# Designing a minibinder against an LprI-like protein

The target is the lysozyme inhibitor LprI-like N-terminal domain-containing protein from Methylobacteriaceae.

Target sequence: MKRRLFVGLTAFLITAGPATADDPCTGATQMDLNACAGAAYDRADATMNQAYTRLMKQISPRAKDGLRVAQKAWLPFRDASCALEAMGVEGGSMQPQVRADCLARVTAARTSVLNGYLTCSEGDVSCVGRFSE

Starting binder sequence: QRPYSSADRLLYLARRLRQDPGSDFIRKMLAAVARAHAHEATPDQKRRLREILENVDDRFLAYFRD

This is the structural model for those sequences.
């Protein structure tokens, strides 16, 4: 039996924080750019869903129904808008980047609209966050 | 499908940053591509990139000098 123990493997102590070494936004390949834009969309989507959830907790039952209808109609509009913007790169290696970048941008704009529904001035009869019933 | 040059990517990112100057991920992507590939742009492409970026983020201009 060999007396050598393999104990000396891997003293790679990575003292860096969580997986920032995998940040695609610091890479220059097309795969990195696609992943960077995709991650930006994932963050924008999560932020919008948080705004939507906050809004649903604070608005009247009638306003909830109206918001649900509006959001359901907005989703296919977002997808079609970004498909249109990505037409010039359709079938090419930049298509995922251009599409995800568009999705991130239009989703962030939707979040601003949703947050605006909670910032109602007194007497603003059109502000969703002040509807009582 | 035509291959995309480094200048195609740089011009796309520069125009996008002009459209949304607060975008952290666009700025990061432009910096990464510029560090790796700015020297591949022609003098005319570098001039166009400078014209887009000088009123957006002038820290990028050093990458695109002739």
């Amino acid at each position: 039996m060999k007396r050598r123990l393999f104990v000396g493997l891997t003293a790679f102590l990575i003292t860096a924080g969580p997986a920032t070494a995998d940040d695609p936004c610091t890479g220059a390949t097309q795969m990195d750019l696609n992943a960077c834009a995709g991650a930006a969309y994932d963050r924008a989507d999560a932020t919008m869903n948080q705004a939507y959830t906050r809004l649903m907790k604070q608005i009247s039952p009638r306003a909830k129904d109206g918001l649900r209808v509006a959001q359901k109609a907005w989703l296919p509009f977002r997808d079609a808008s970004c498909a249109l913007e990505a037409m010039g790169v359709e079938g090419g290696s930049m298509q995922p980047q251009v599409r995800a970048d568009c999705l991130a941008r239009v989703t962030a704009a939707r979040t601003s609209v949703l947050n605006g529904y909670l910032t109602c001035s007194e007497g603003d009869v059109s502000c969703v966050g002040r509807f009582s019933e | 499908q035509r291959p995309y040059s480094s200048a195609d990517r740089l011009l796309y990112l520069a125009r996008r940053l002009r459209q949304d100057p607060g975008s952290d991920f666009i700025r990061k992507m432009l910096a990464a591509v510029a560090r790796a590939h700015a020297h591949e742009a022609t003098p005319d492409q570098k001039r166009r990139l400078r014209e887009i970026l000088e009123n957006v983020d002038d820290r990028f201009l050093a990458y695109f000098r002739d």

All structures and effects on binding described here are computed predictions, not laboratory measurements.

## Step 1

Problem: The starting binder is the first reference. Its Arg9 hydrogen-bonds to target Gln30, Tyr12 contacts target Met94, Val98 and Asp101, and Ala32 touches target Thr26. What does Arg9→His + Tyr12→Arg + Ala32→Val do?

Solution: It is predicted to destabilize the complex greatly. No reliable binding pose emerges, so the three substitutions cannot be judged separately.

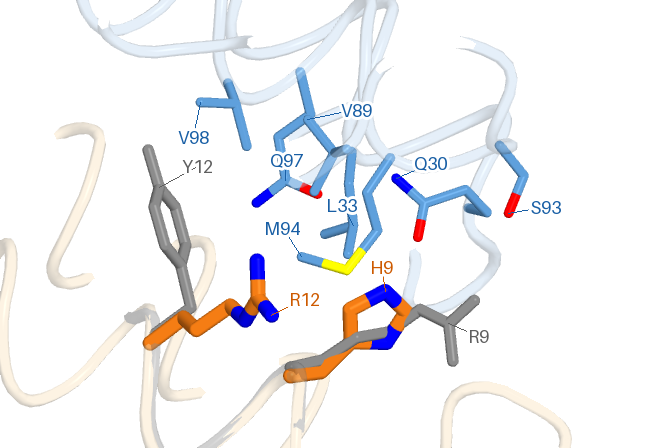
Arg9→His + Tyr12→Arg overlaid on the reference pose, with old side chains gray, new ones orange and target residues, including Gln30 and Met94, blue. Only one of the repeated predictions is pictured each time, with dashes for its possible hydrogen bonds; the text goes by what most predictions agree on, which may be fewer bonds.

## Step 2

Problem: Binder Tyr12 lies against target Met94 and Val98, while Arg35 grazes target Thr26. How does Tyr12→Arg + Arg35→Leu fare?

Solution: The modelled interface deteriorates sharply, leaving no dependable pose. A charged arginine may suit the nonpolar methionine and valine poorly.

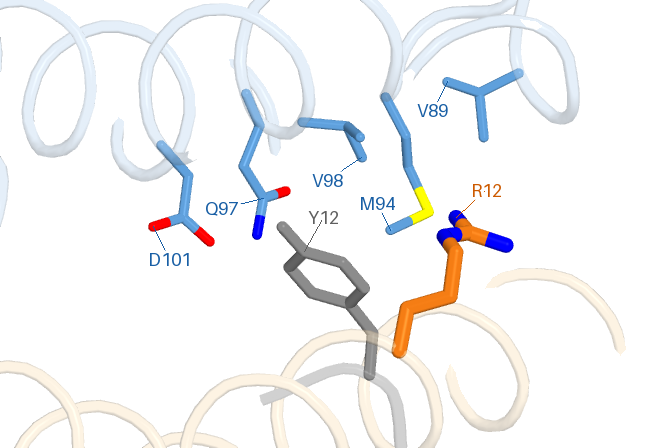
Tyr12→Arg overlaid on the reference pose, near target Met94, Val98 and Asp101.

## Step 3

Problem: Binder Tyr12 hydrogen-bonds to target Asp101, and Met29 rests on target Leu33 and Cys36. What follows from Tyr12→Phe + Met29→Ala?

Solution: The pair is predicted to be harmless, and the reference stays. Phe12 contacts target Met94, Gln97, Val98 and Asp101, while Ala29 hardly reaches the target. The ring at position 12 seems to matter more than its hydroxyl.

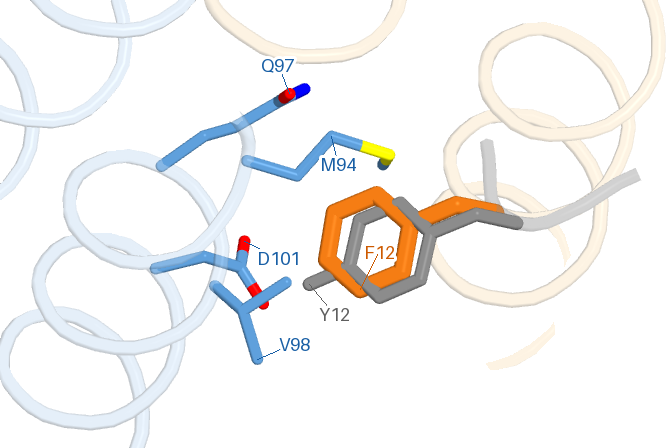
Tyr12→Phe among target Met94, Gln97, Val98 and Asp101.

## Step 4

Problem: Binder Gln1 brushes the target loop around Gly91, and Ala32 sits against target Thr26. What is the effect of Gln1→Asp + Ala32→Val?

Solution: Binding is predicted to weaken greatly. Asp1 hydrogen-bonds to the backbone of target Ser93 and Val32 contacts target Thr26, Gly27 and Ala28, but binder Phe25 leaves target Cys36 and Ala37. The bulkier valine may displace the binder's second helix.

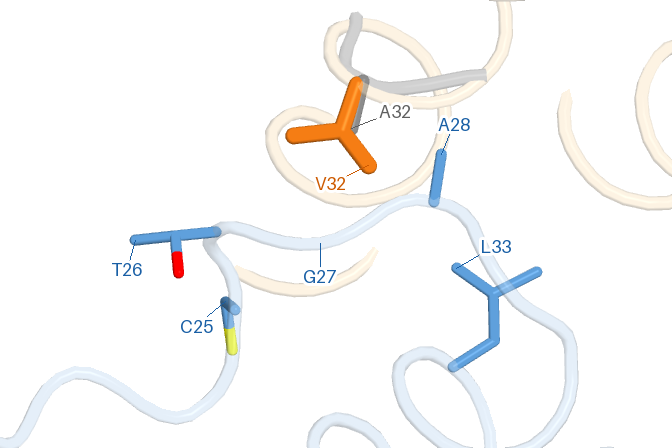
Ala32→Val beside target Thr26, Gly27 and Ala28.

## Step 5

Problem: Binder Tyr12 covers target Met94 and Val98, Phe25 meets target Cys36, Ala37, Ala40 and Asp101, and Val33 touches target Leu33. What happens with Tyr12→Ile + Phe25→Tyr + Val33→Ala?

Solution: The combination is predicted to be very harmful, and the binder has no clear placement. Reduced packing from both helices is a possible cause.

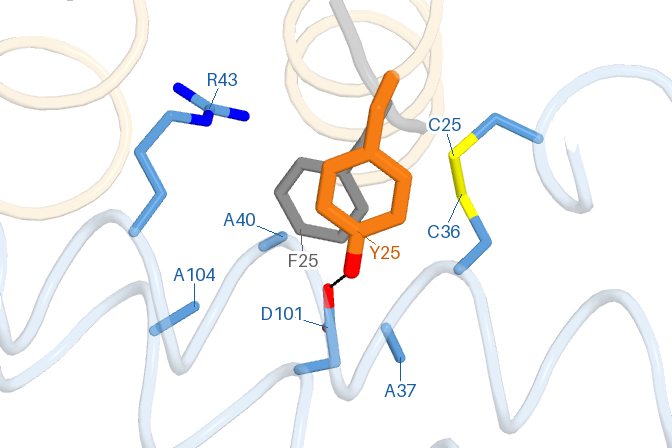
Phe25→Tyr near target Cys36, Ala40 and Asp101.

## Step 6

Problem: Binder Arg9 contacts target Gln30 and Met94, Lys28 touches target Cys25, and Met29 lies on target Leu33 and Cys36. How does Arg9→Ile + Lys28→Arg + Met29→Gln fare?

Solution: The modelled interface improves, and this design becomes the reference. Ile9 nestles against target Leu33 and Met94, and Arg28 adds a salt bridge to target Asp23. Gln29 keeps the old packing while hydrogen-bonding to target Gln97 and Asp101. Each plausibly matches its surroundings better, though none can take sole credit.

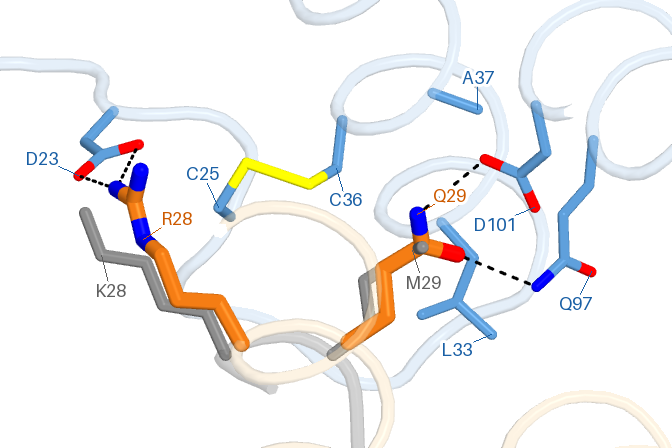
Lys28→Arg + Met29→Gln with target Asp23, Leu33, Gln97 and Asp101.

## Step 7

Problem: Binder Ile9 spans target Leu33 and Met94, and Phe25 now touches target Cys25, Ala39 and Ala40. What does Ile9→Val + Phe25→Ile do?

Solution: It is predicted to weaken binding substantially. Val9 retains only target Met94, and Ile25 only target Ala40. The shorter reach at position 9 may contribute.

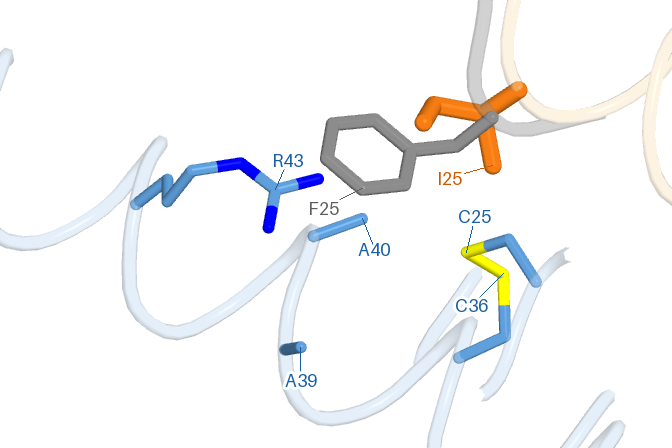
Phe25→Ile near target Cys25, Ala39 and Ala40.

## Step 8

Problem: Binder Tyr12 contacts target Met94, Gln97, Val98 and Asp101, while Ala36 skims target Ala28. What comes of Tyr12→His + Ala36→Ile?

Solution: Strong destabilization is predicted, with no trustworthy pose. Histidine's smaller, more polar ring may cover this patch poorly, or Ile36 may crowd the target.

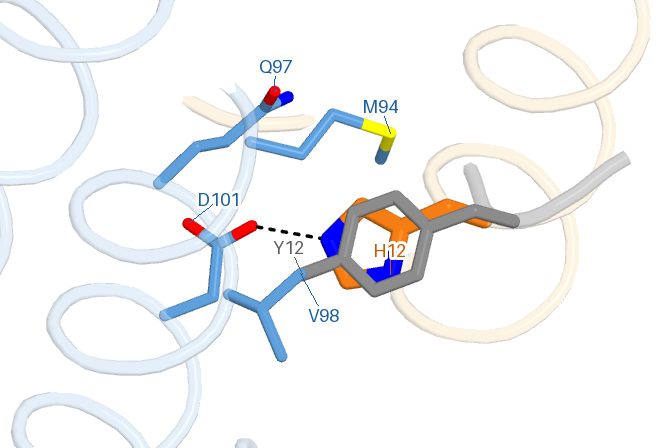
Tyr12→His among target Met94, Gln97, Val98 and Asp101.

## Step 9

Problem: Binder Ile9 rests on target Leu33 and Met94, and Ala32 on target Ala28. How does the complex respond to Ile9→Gln + Ala32→Val?

Solution: The modelled interface deteriorates severely. Gln9 hydrogen-bonds to target Gln30 and Gln97 but loses target Met94, while Val32 still touches target Ala28. Polar groups must shed water to pair up, so the new bonds may not repay the lost packing.

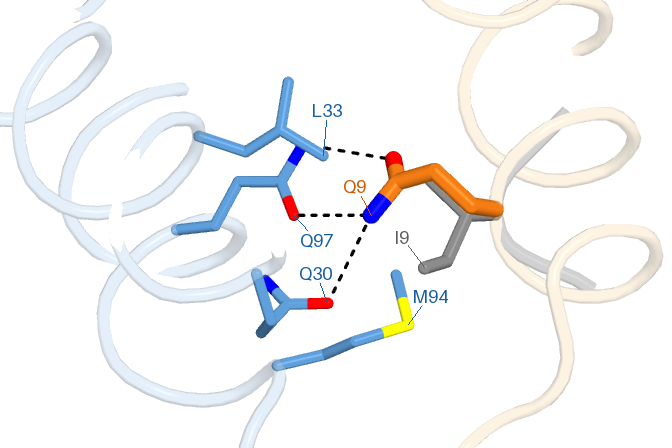
Ile9→Gln with target Gln30, Leu33, Met94 and Gln97.

## Step 10

Problem: Binder Leu13 grazes target Gln97, and Arg28 pairs with target Asp23 and touches target Cys25. What follows from Leu13→Asp + Arg28→Phe?

Solution: These substitutions are predicted to be very harmful, and no credible pose remains. Phenylalanine cannot form the salt bridge, and Asp13 may bring an unfavorable charge to the interface.

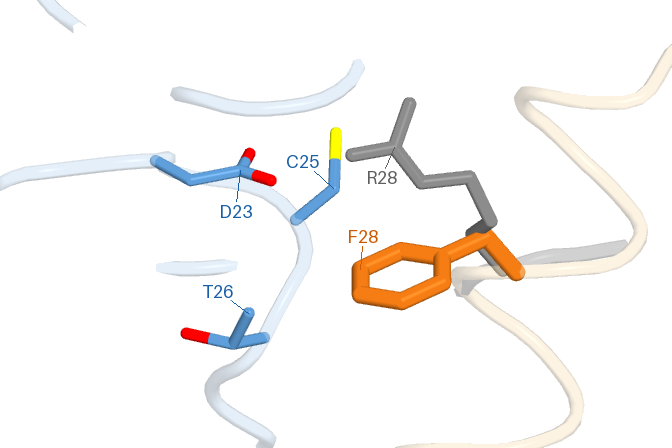
Arg28→Phe overlaid on the reference pose, near target Asp23, Cys25 and Thr26.

## Step 11

Problem: Binder Ser23 has no lasting target contact, and His37 just reaches target Ala28. What is the effect of Ser23→Asn + His37→Arg?

Solution: The pair is predicted to stabilize the complex and joins the reference. Arg37 hydrogen-bonds to the backbone of target Ala28. Since Asn23 gains no steady contact, arginine's long reach is the likelier explanation.

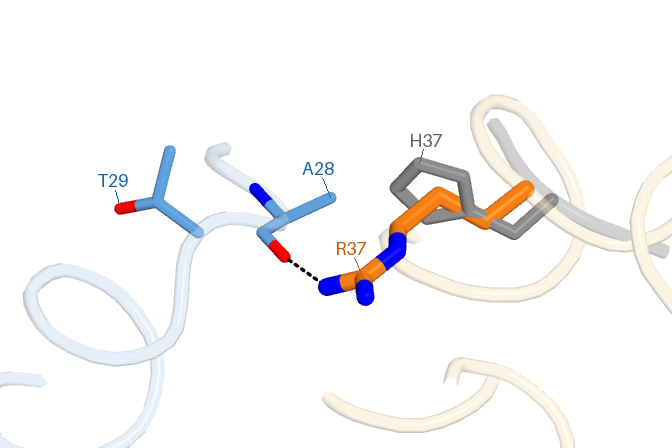
His37→Arg beside target Ala28 and Thr29.

## Step 12

Problem: The backbone of binder Arg2 bonds to target Gly91 and Ser93, Gln19 brushes target Arg105, and Arg37 bonds to target Ala28. What does Arg2→Phe + Gln19→Glu + Arg37→Lys do?

Solution: Predicted binding weakens greatly. Phe2 keeps the backbone bonds to target Ser93 only, Glu19 has no steady partner, and Lys37 touches target Ala28 without hydrogen-bonding. Looser attachment to both target loops may be responsible.

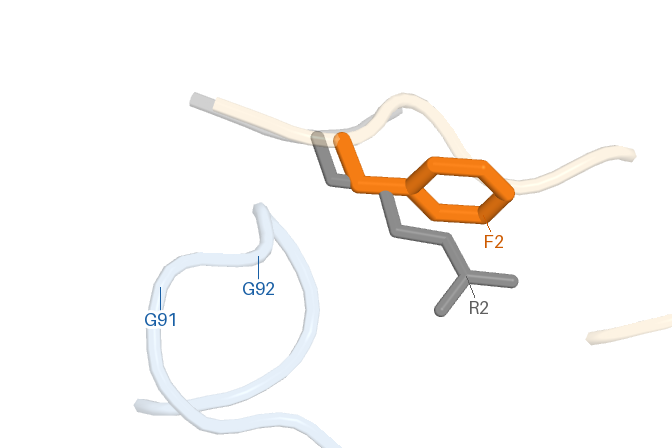
Arg2→Phe near target Gly91 and Gly92.

## Step 13

Problem: Binder Phe25 contacts target Cys25, Ala39, Ala40 and Arg43, Arg28 pairs with target Asp23, and Arg37 bonds to target Ala28. How does Phe25→Tyr + Arg28→Lys + Arg37→His fare?

Solution: The modelled interface deteriorates. Tyr25 hydrogen-bonds to target Arg43 and Lys28 keeps the salt bridge. However, His37 lacks the bond to target Ala28 and binder Gln29 loses its bond to target Asp101, which may outweigh the gain.

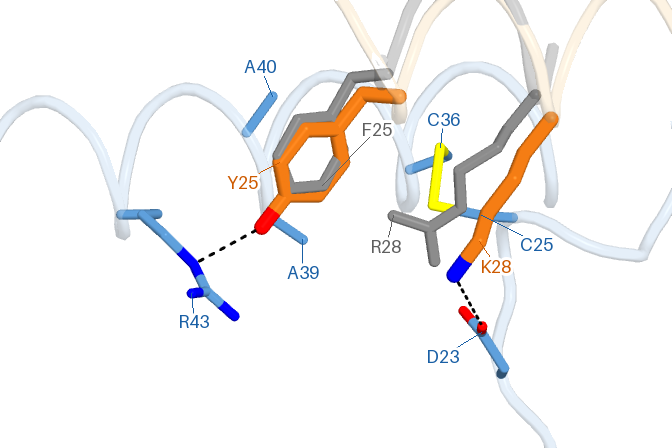
Phe25→Tyr + Arg28→Lys with target Asp23, Cys25 and Arg43.

## Step 14

Problem: Binder Gln1 hydrogen-bonds to the backbone of target Gly92, and Phe25 lies on target Cys25, Ala39, Ala40 and Arg43. What happens with Gln1→Ser + Phe25→Leu?

Solution: The change is predicted to destabilize the complex strongly. Ser1 touches target Gly92 without the bond, and Leu25 contacts only target Cys25 and Cys36. Binder Ile26 and Arg28 also lose packing, suggesting that the second helix shifts.

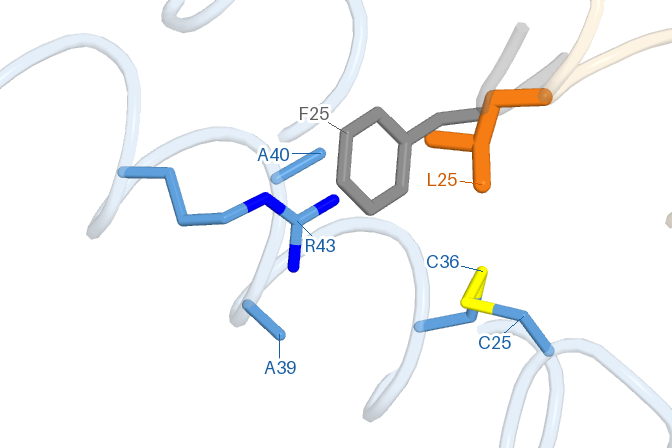
Phe25→Leu near target Cys25, Cys36 and Ala40.

## Step 15

Problem: Binder Phe25 occupies that same patch, and Arg35 skims target Thr26. What comes of Phe25→Met + Arg35→Ala?

Solution: This is predicted to be very harmful. Met25 touches only target Cys36, Ala35 makes no steady contact, and binder Gln29 loses its bond to target Gln97. The helix may again sit less favorably.

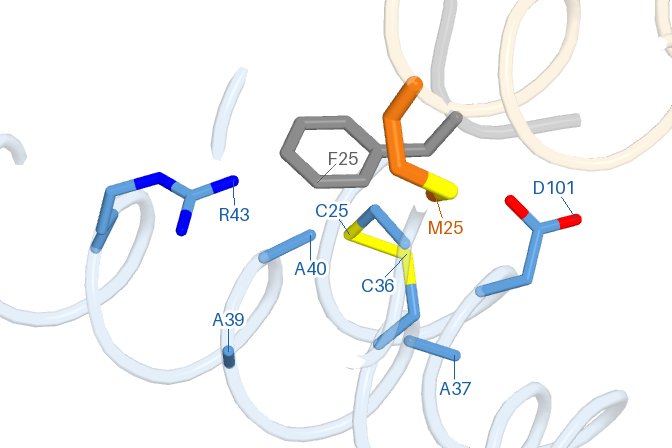
Phe25→Met with target Cys36, Ala39, Ala40 and Arg43.

## Step 16

Problem: Binder Asp8 grazes target Met94, and Phe25 contacts target Cys25, Ala39, Ala40 and Arg43. What does Asp8→Glu + Phe25→Thr do?

Solution: Predicted binding is about unchanged, and the reference stays. Glu8 has no steady contact and Thr25 touches only target Ala40. A ring at position 25 therefore appears dispensable, but the contacts do not explain why this variant is tolerated.

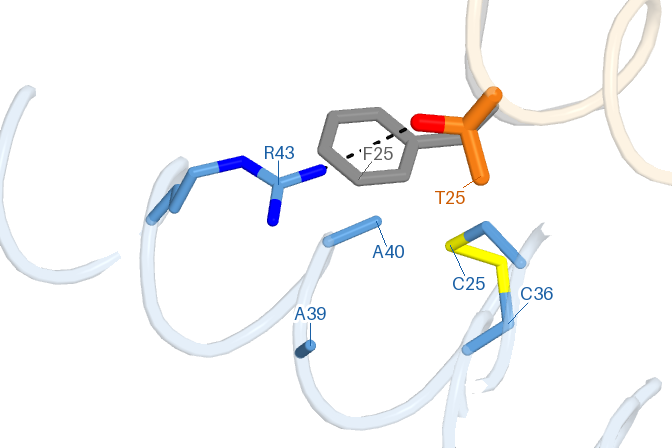
Phe25→Thr near target Ala39, Ala40 and Arg43.

## Step 17

Problem: Binder Pro3 lightly touches target Ser93, and Arg15 has no lasting target contact. What follows from Pro3→Glu + Arg15→Glu?

Solution: The pair is predicted to strengthen binding and enters the reference. Glu3 still only grazes target Ser93 and Glu15 gains no partner, so direct contacts offer no explanation. Altered overall charge or loop flexibility might contribute.

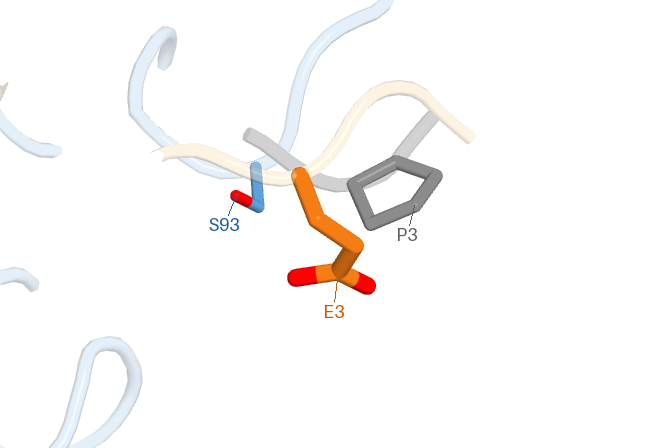
Pro3→Glu beside target Ser93.

## Step 18

Problem: Binder Arg2 bonds through its backbone to target Ser93, and Ala32 skims the target loop from Cys25 to Ala28. How does Arg2→Ala + Ala32→Met fare?

Solution: The modelled interface deteriorates sharply. Ala2 keeps the backbone bonds and Met32 presses against target Cys25, Thr26 and Gly27, but binder Phe25 and Ile26 lose some earlier contacts. Bulk at position 32 may disturb the helix's fit.

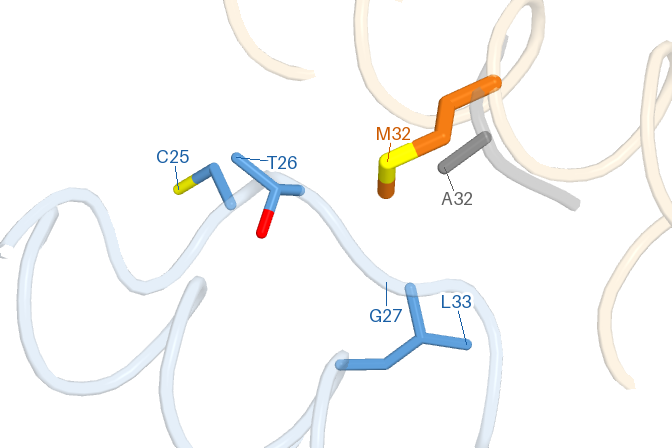
Ala32→Met with target Cys25, Thr26, Gly27 and Leu33.

## Step 19

Problem: Binder Arg2 bonds to target Ser93, and Arg28 contacts target Asp23 and Cys25. What is the effect of Arg2→Leu + Arg28→Asn?

Solution: It is predicted to weaken binding greatly, leaving no reliable pose. One likely factor is that short, neutral asparagine cannot replace the salt bridge.

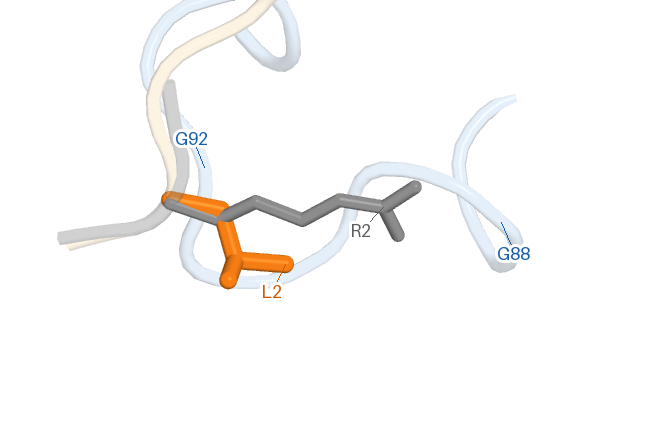
Arg2→Leu near target Gly88 and Gly92.

## What the target wants from a binder

The best design comes from step 17 and is predicted to bind far more strongly than the start. It carries Pro3→Glu + Arg9→Ile + Arg15→Glu + Ser23→Asn + Lys28→Arg + Met29→Gln + His37→Arg.

Final binder sequence: QREYSSADILLYLAERLRQDPGNDFIRRQLAAVARARAHEATPDQKRRLREILENVDDRFLAYFRD

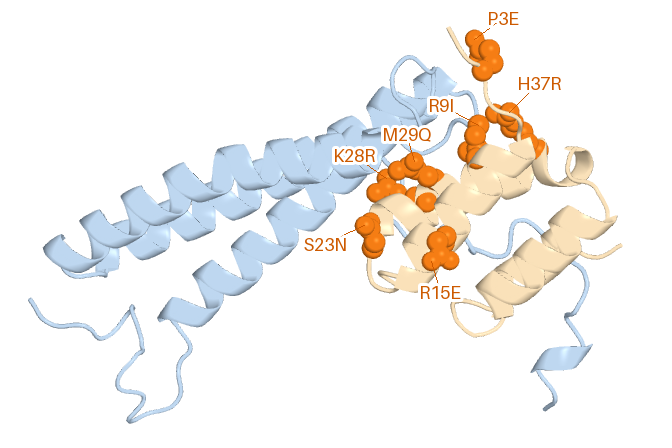
The final complex, with the target pale blue, the binder pale orange and side chains that differ from the start as orange spheres.

Because substitutions come in groups, preferences at single positions are inferences. On the binder's first helix, the predictions favor nonpolar Ile9 reaching both target Leu33 and Met94, and tyrosine or phenylalanine at position 12 over target Met94 and Val98. Ahead of that helix, binder Gln1 and the Arg2 backbone hydrogen-bond to target Gly92 and Ser93, while Tyr4 lies against target Val89 and Met94.

On the second helix, they favor long polar side chains: Arg28 for a salt bridge to target Asp23, Gln29 for hydrogen bonds to target Gln97 and Asp101, and Arg37 for the backbone of target Ala28. Binder Arg35 bonds to the backbone of target Thr26, and Phe25, Ile26 and Val33 supply packing. Threonine is the only replacement tried at position 25 that appears in a harmless variant.

The predictions disfavor designs that enlarge binder Ala32, remove the positive charge at position 28, replace Arg2 or Arg37, swap Ile9 for valine or glutamine, or put arginine, isoleucine or histidine at position 12. They favor new contacts that preserve the fit of both helices over extra bulk alone.